Designing a nanobody against ribosomal protein YlxQ

The starting design is a nanobody of 125 residues that rests its CDR3 loop against a patch of strands, loops and helix on its target, ribosomal protein YlxQ.

Target: MKPNQWMSLLGLANRARKIISGEELVVKEIRSGRAKLVLLSADASANTAKKVTDKCNSFSIPYKLVENRNLLGQSIGKEARVVVAVLDAGFANKLKQVLD

Starting design: QVQLQESGGGLVQAGGSLRLSCAASGRIDSPYYMGWYRQAPGKEREFVATITRDGSTKYADSVKGRFTISRDNAKNTVYLQMNSLKPEDTAVYYCAALLFRVRDVAPKSRFYAYWGQGTQVTVSS

Computed backbone of the complex, before any changes:
Amino acid sequence: MKPNQWMSLLGLANRARKIISGEELVVKEIRSGRAKLVLLSADASANTAKKVTDKCNSFSIPYKLVENRNLLGQSIGKEARVVVAVLDAGFANKLKQVLD
Amino acid sequence: QVQLQESGGGLVQAGGSLRLSCAASGRIDSPYYMGWYRQAPGKEREFVATITRDGSTKYADSVKGRFTISRDNAKNTVYLQMNSLKPEDTAVYYCAALLFRVRDVAPKSRFYAYWGQGTQVTVSS
Repeated sequence: MKPNQWMSLLGLANRARKIISGEELVVKEIRSGRAKLVLLSADASANTAKKVTDKCNSFSIPYKLVENRNLLGQSIGKEARVVVAVLDAGFANKLKQVLD
Repeated sequence: QVQLQESGGGLVQAGGSLRLSCAASGRIDSPYYMGWYRQAPGKEREFVATITRDGSTKYADSVKGRFTISRDNAKNTVYLQMNSLKPEDTAVYYCAALLFRVRDVAPKSRFYAYWGQGTQVTVSS
């Protein structure tokens, strides 16, 4: 398995308690402005992706894709996760630089 | 879960034509992006063409004017009409899909969540 830079950074952010996951919790943090970056798995359902990306666009929160939900969950030491929010601007900025 | 199945590959002489098909099955709605990639022996997989649900297309420069991508949303099927085939077109052709729209007209290959098994196209000189 080849670890990606973004997985390591996300793992650090999670250990610093700057990550939340789950569609409803992520949407809540987008609306509040506490989400600084949203990561969305490319294998998300069309409905989840639309709901999350529409909220990101409406509240001017950046989002980036990651390959699949298993990688996203693995990066934070958990089972599959379709969407996470990064709540810290520093981690968010570093993640945006390596995710592209 | 979505499954992709390619068909239509084969052996053809240079200058000939082939039509590839890729049917998406499993859950639901037509994918927003469907596309074709190819991989020749010893080379990395390369982009060929993509089409969005609303019909926007993009082609690799090497195939523009010779290949045409199209889709039938009711059948969740994408096609690649390949004309004026060259030996350099010899490769395994893979179908790929992403279910939802992103900002790019053609997302990077790593973001296609679903891939077919591939179909061989061999163009003899």

Every structure and binding outcome here is computed, not measured. Residues are numbered sequentially along each chain, not by an antibody scheme.

The binder's Phe100 lies among the target's Leu40, Ala42, Ala44, Ala49 and Leu65, and the binder's Leu98, Val102 and Phe111 extend this nonpolar contact. Nearby, its Lys108, Arg110 and Ala113 meet the target's acidic Asp100, Glu67 and Asp43, respectively. Each round alters the running best, which at first is this design.

Round 1 makes the change F111Y. The binder's Phe111 rests on the target's Ala42, Leu65 and Val66. What does an added hydroxyl do?

Prediction: The change is predicted to impair binding. Tyr111 keeps only Leu65, and the binder's Arg110 loses its salt bridge to Glu67. The hydroxyl may keep the ring from settling onto this nonpolar surface.

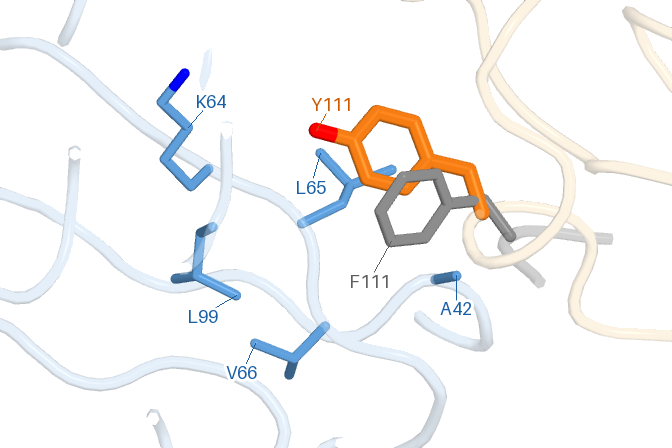
F111Y, with the old side chain gray, the new one orange and target residues, including Ala42, Leu65 and Val66, blue. Dashes in these pictures mark polar contacts in a single prediction; the text goes by what most predictions agree on, which may be fewer bonds.

Round 2 tries A113V, where the binder's alanine touches the target's Asp43. Does a larger side chain matter here?

Prediction: Predicted binding is about the same, and the change is not kept. Val113 reaches the target's Ala42 as well as Asp43, so an extra contact need not bring a gain.

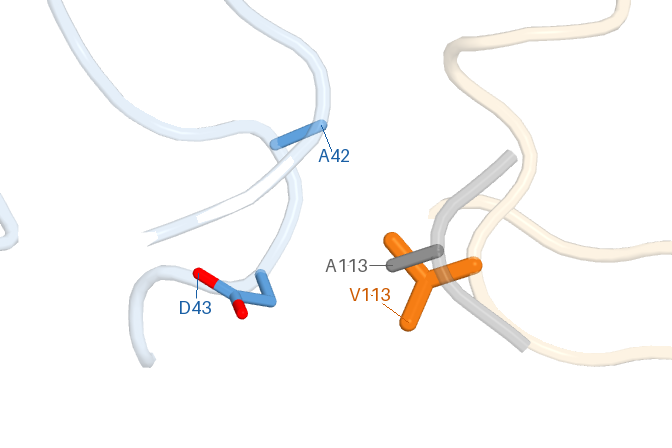
A113V beside the target's Ala42 and Asp43.

Round 3 combines L98F, L99D and K108G. The binder's Leu98 sits on Ala42, its Leu99 grazes Ala44 and Ala46, and its Lys108 meets Asp100. How does the trio fare?

Prediction: It is predicted to impair binding severely, and the binder cannot be placed reliably. Crowding, a charge near nonpolar residues or the missing lysine could each contribute.

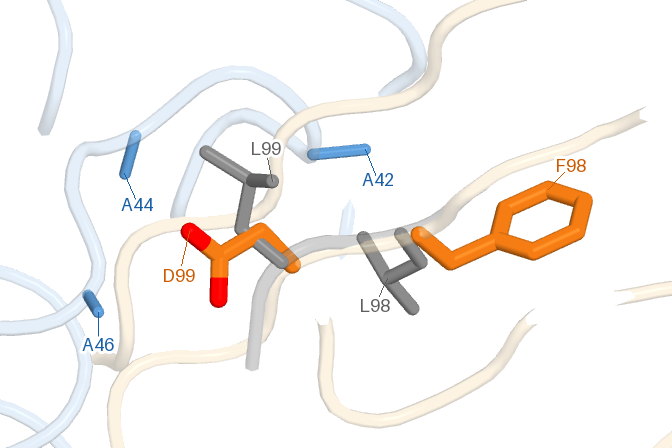
L98F and L99D laid onto the earlier pose, with the target's Ala42, Ala44 and Ala46.

In round 4, R103G removes a binder side chain that only brushes the target's Asn57 and Tyr63. What follows?

Prediction: Binding is predicted to be essentially unchanged, and the running best stays. Gly103 has no lasting contact, and the arginine probably contributes little.

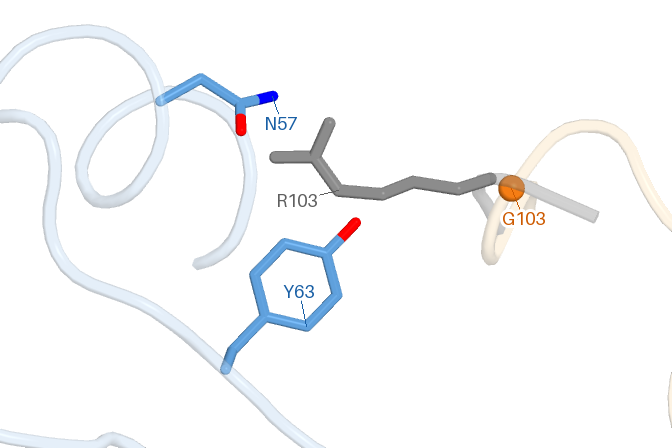
R103G near the target's Asn57 and Tyr63.

Round 5 applies K108R, R110H and A113K to the binder residues facing Asp100, Glu67 and Asp43. How do these acids receive a different set of basic side chains?

Prediction: The set is predicted to impair binding greatly, leaving no dependable pose. Histidine is mostly neutral and may fail to replace the Arg110 salt bridge, though the three changes cannot be separated.

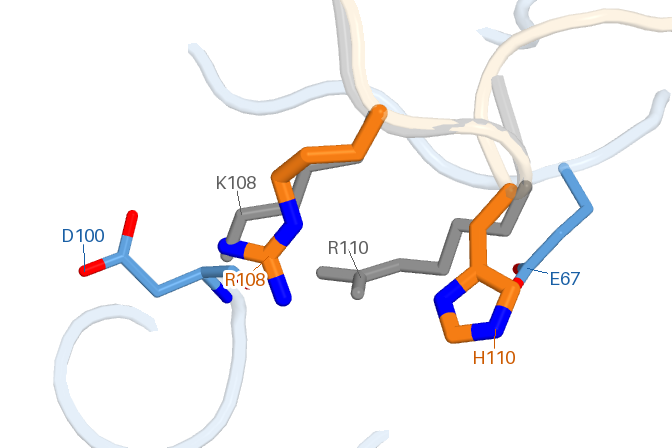
R110H and K108R laid onto the earlier pose, with the target's Glu67 and Asp100.

Round 6 tests L98H. What happens when a polar ring replaces the binder's leucine against the target's Ala42?

Prediction: Histidine is predicted to impair binding. It still touches Ala42, but the binder's Val102 comes away from Leu65. A polar ring is probably a poorer partner for alanine's methyl group.

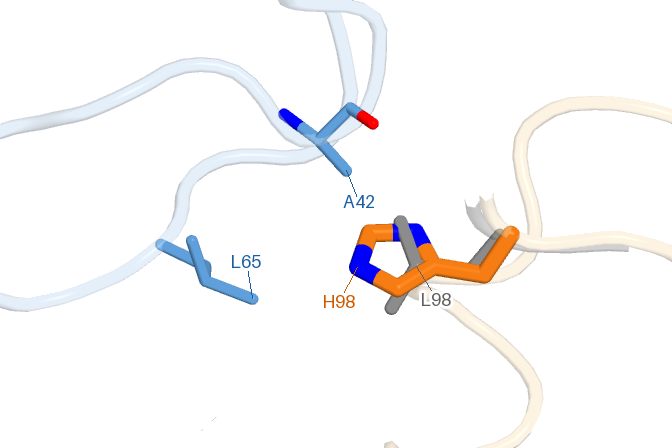
L98H with the target's Ala42 and Leu65.

Round 7 brings I28T, V102T and R103T. The binder's Ile28, in CDR1, has no regular target contact, Val102 leans on Leu65, and Arg103 skims Asn57 and Tyr63. What do three threonines do?

Prediction: Together they are predicted to improve binding, and all three enter the running best. Thr102 still leans on Leu65, plausibly because it is shaped like valine, and Thr103 grazes Tyr63. The contacts do not explain the gain or single out one change.

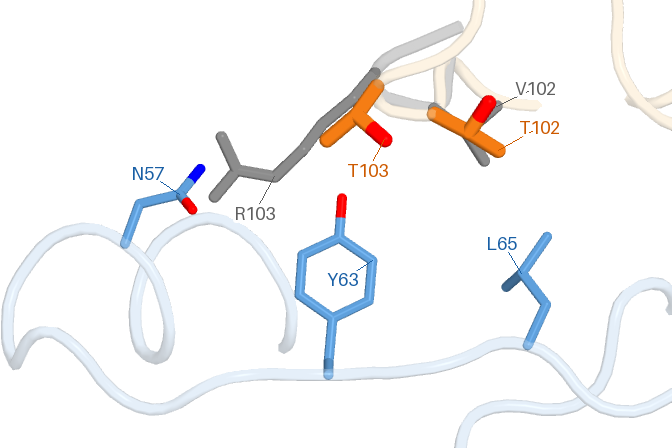
V102T and R103T with the target's Asn57, Tyr63 and Leu65.

Round 8 makes K58V, R101E and T102G. Of these binder residues, only Thr102 holds a steady contact, with the target's Leu65. Which way does binding move?

Prediction: The combination is predicted to impair binding sharply. Gly102 loses Leu65 and, like Glu101, merely brushes Tyr63, while the binder's Phe100 leaves Ala44. Removing the side chain at 102 is a plausible cause, but it is not isolated.

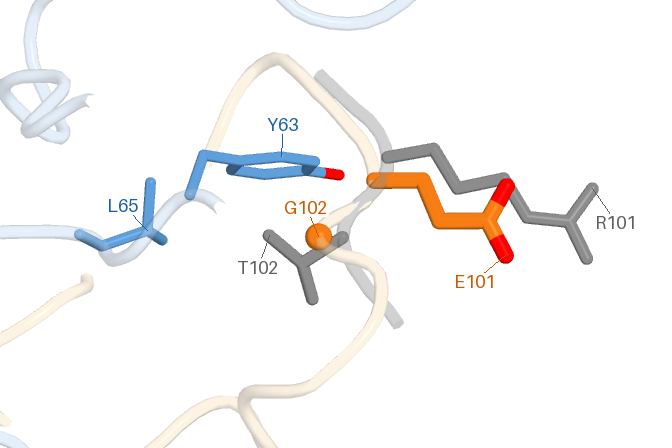
T102G and R101E with the target's Tyr63 and Leu65.

Round 9 joins T102V, T103P and F111Y. The binder's Thr102 touches Leu65, Thr103 grazes Tyr63, and Phe111 covers Ala42, Leu65 and Val66. How does tyrosine do in this company?

Prediction: These changes are predicted to impair binding heavily. Val102 and Pro103 keep their predecessors' contacts, but Tyr111 holds only Leu65. New hydrogen bonds from the binder's Lys108 and Arg110 to the target's backbone apparently cannot compensate.

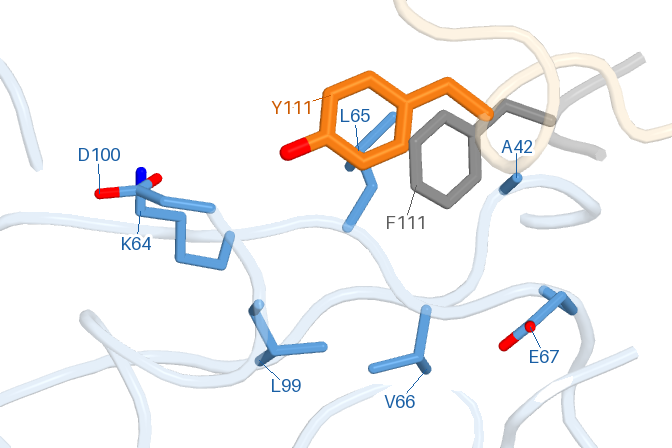
F111Y among target residues including Ala42, Leu65, Val66 and Glu67.

Round 10 shortens the binder's Leu98 with L98A. What does a lone methyl group do opposite the target's Ala42?

Prediction: Alanine is predicted to impair binding severely, and no trustworthy pose emerges. Leucine's length may be needed to reach the target or to brace the loop.

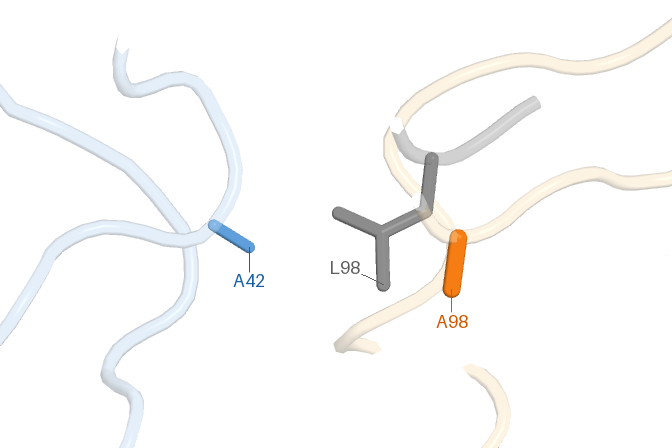
L98A opposite the target's Ala42.

Round 11 tries P107T at a binder proline with no lasting target contact. Does the interface notice?

Prediction: The change is predicted to impair binding. Thr107 also stays off the target, yet the binder's Phe111 loses Ala42 and Val66 and its Arg110 salt bridge breaks, even as Thr102 and Thr103 gain hydrogen bonds to the target's Tyr63. Proline probably holds the loop in a useful shape.

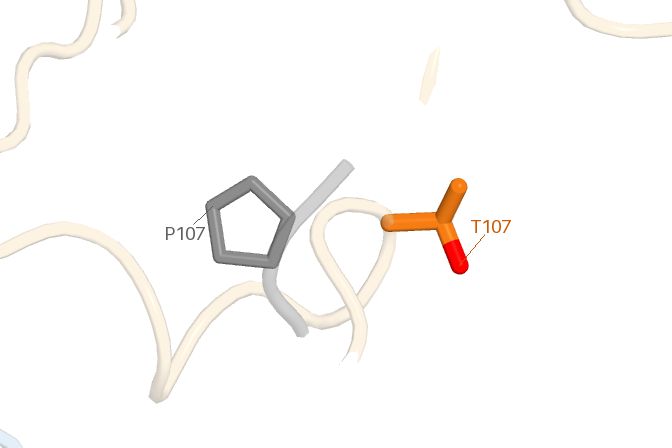
P107T, with the old binder laid onto the new pose and no target residue near enough to draw.

Round 12 introduces T102R, where the binder's threonine lies against the target's Leu65. How does a long, charged side chain fare?

Prediction: Arginine is predicted to impair binding greatly, with no reliable placement of the binder. It is likely too large or too polar for this spot.

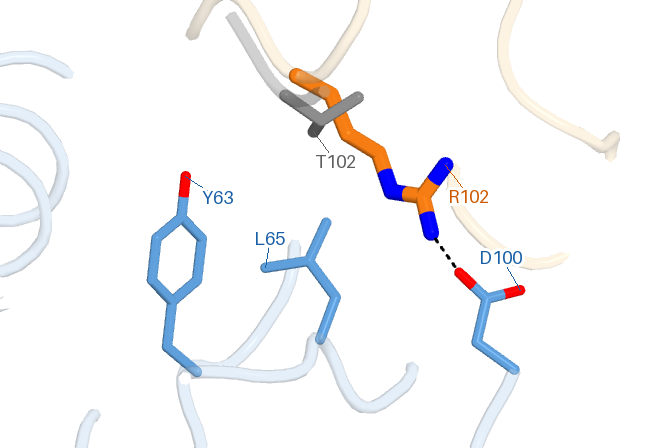
T102R with the target's Tyr63, Leu65 and Asp100.

Round 13 makes F100T. The binder's Phe100 nestles among the target's Leu40, Ala42, Ala44, Ala49 and Leu65. What comes of trading the ring for threonine?

Prediction: The trade is predicted to impair binding drastically, and the pose becomes uncertain. A small polar side chain presumably cannot fill this hydrophobic site.

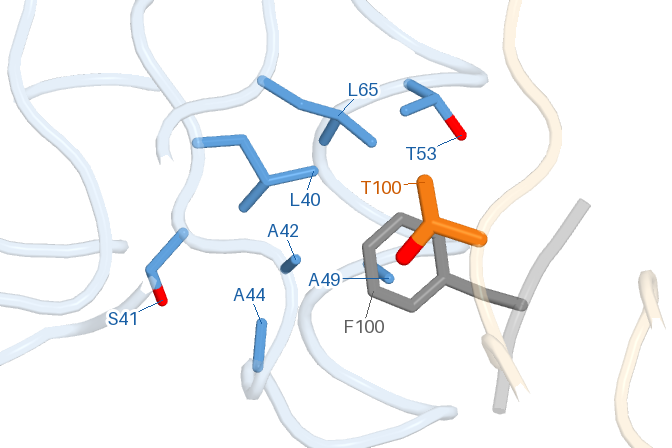
F100T amid target residues including Leu40, Ala42, Ala44, Ala49 and Leu65.

Round 14 combines T102L, T103P and F111Y. The binder's Thr102 meets Leu65, Thr103 skims Tyr63, and Phe111 spans Ala42, Leu65 and Val66. Does leucine at 102 alter the picture from round 9?

Prediction: This set too is predicted to impair binding heavily. Leu102 touches Leu65, but Tyr111 again loses Ala42 and Val66, and the binder's Arg110 salt bridge goes. Pro103 may also strain the loop.

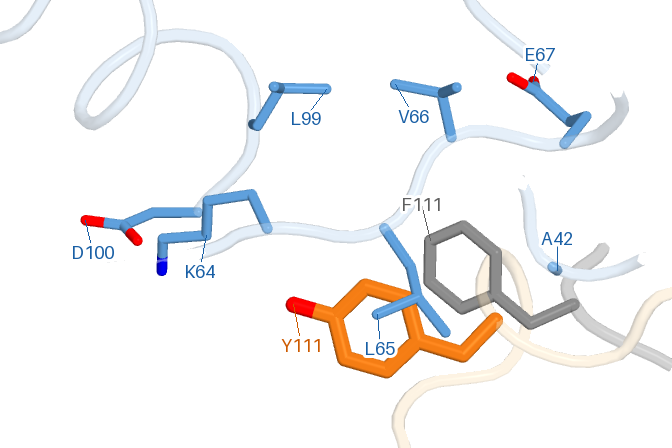
F111Y with target residues including Ala42, Leu65, Val66 and Leu99.

Round 15 applies L99Y, R101M and K108N. The binder's Leu99 brushes Ala44 and Ala46, Arg101 has no regular partner on the target, and Lys108 now forms a salt bridge with Asp100. What is the net effect?

Prediction: The three are predicted to impair binding severely. Tyr99 and Met101 make no steady contact, Asn108 only grazes the target's Leu99 and Asp100, and the binder shifts, drawing Phe111 off Ala42 and Val66. The lost charge pair may be partly responsible.

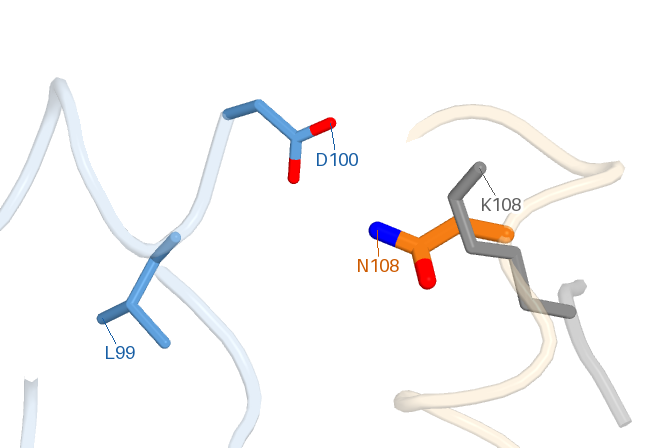
K108N beside the target's Leu99 and Asp100.

Round 16 returns to F111Y alone, with the binder's Phe111 still on Ala42, Leu65 and Val66. Do the threonines from round 7 change the answer?

Prediction: Tyrosine is again predicted to impair binding, and again keeps only Leu65. The same loss in every background tried suggests that the hydroxyl itself fits poorly.

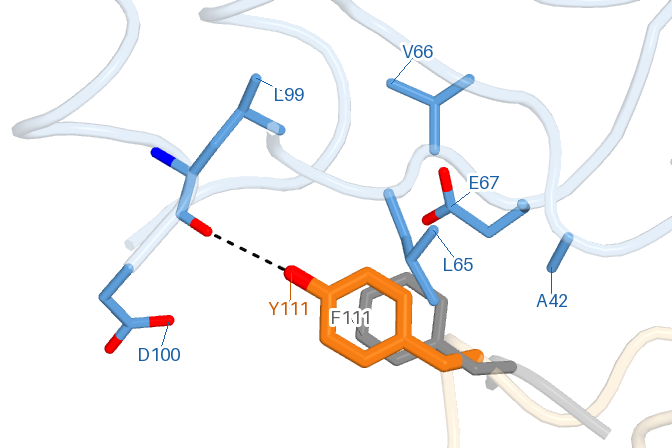
F111Y against target residues including Ala42, Leu65 and Val66.

Round 17 makes T52S, S56D and T102G. The binder's Thr52 and Ser56, in CDR2, lack steady target contacts, while Thr102 rests on Leu65. How does this group do?

Prediction: It is predicted to impair binding sharply. Ser52 and Asp56 stay off the target, and Gly102 only skims Tyr63 and Leu65. As in round 8, glycine may cost packing or loosen the loop, though it is never tested alone.

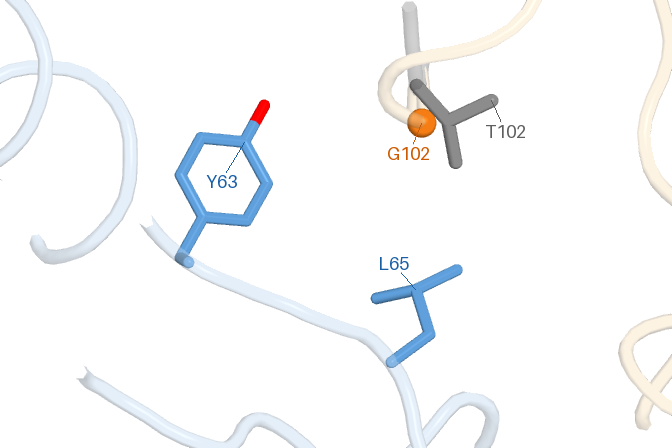
T102G with the target's Tyr63 and Leu65.

Round 18 tries S109E at a binder serine with no lasting target contact. What does a negative charge do between Lys108 and Arg110?

Prediction: Glutamate is predicted to improve binding and joins the running best. Glu109 has no steady target contact either, so the contacts leave the gain unexplained. It might help organize the loop or its basic neighbours.

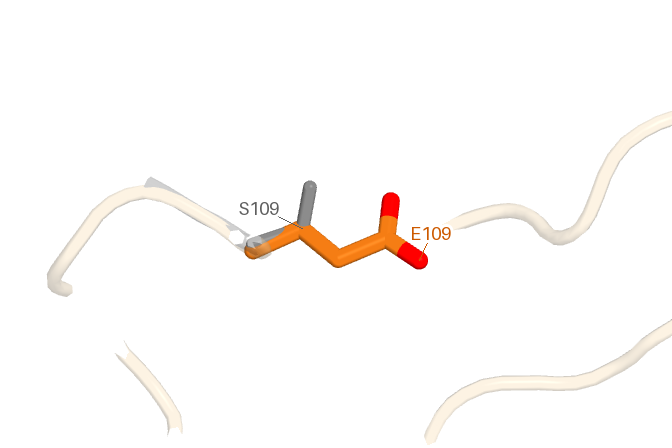
S109E, with no target residue close enough to draw.

Round 19 tests L98I, where the binder's leucine meets the target's Ala42. Does moving the side chain's branch point matter?

Prediction: Isoleucine is predicted to impair binding greatly. It hardly reaches Ala42, although the binder's Thr102 gains packing against Leu65. Alongside histidine and alanine, this suggests that the position needs leucine's shape as well as its nonpolar character.

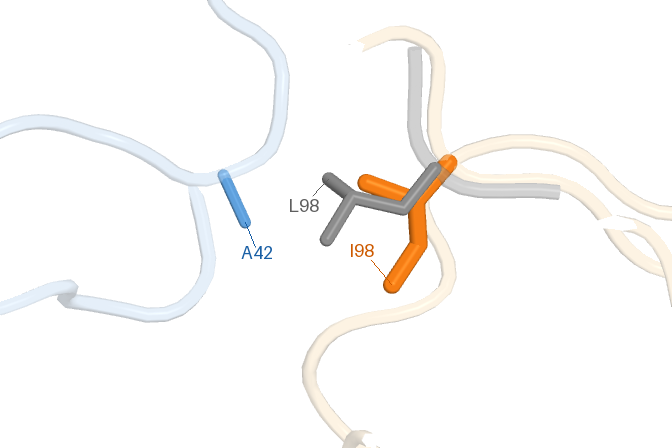
L98I opposite the target's Ala42.

The best design overall comes from round 18 and carries I28T, V102T, R103T and S109E. It is predicted to bind better than the start, with moderate confidence in the modelled interface.

Final design: QVQLQESGGGLVQAGGSLRLSCAASGRTDSPYYMGWYRQAPGKEREFVATITRDGSTKYADSVKGRFTISRDNAKNTVYLQMNSLKPEDTAVYYCAALLFRTTDVAPKERFYAYWGQGTQVTVSS

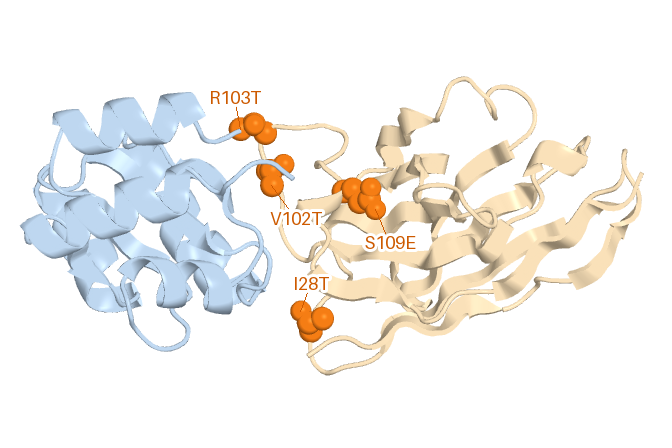
The final complex, with the target pale blue, the binder pale orange and side chains that differ from the start as orange spheres.

The predictions favor a binder that covers YlxQ's nonpolar patch around Ala42 and Leu65 with closely fitted CDR3 side chains: leucine at 98 and phenylalanine at 100 and 111. Beside these, the best design pairs Lys108 and Arg110 with the target's Asp100 and Glu67, though neither basic residue is changed alone. Loop residues with little contact also appear to count, with proline favored at 107, glutamate at 109 and a compact branched residue at 102. Binder positions 103 and 113 tolerate glycine and valine, respectively.

The predictions argue against a hydroxyl on the binder's ring at 111, a small polar residue at 100, a reshaped side chain at 98, and arginine or probably glycine at 102. Where new hydrogen bonds come at the expense of Phe111's hold on the target's Ala42 and Val66, predicted binding falls, so preserving the hydrophobic fit comes first.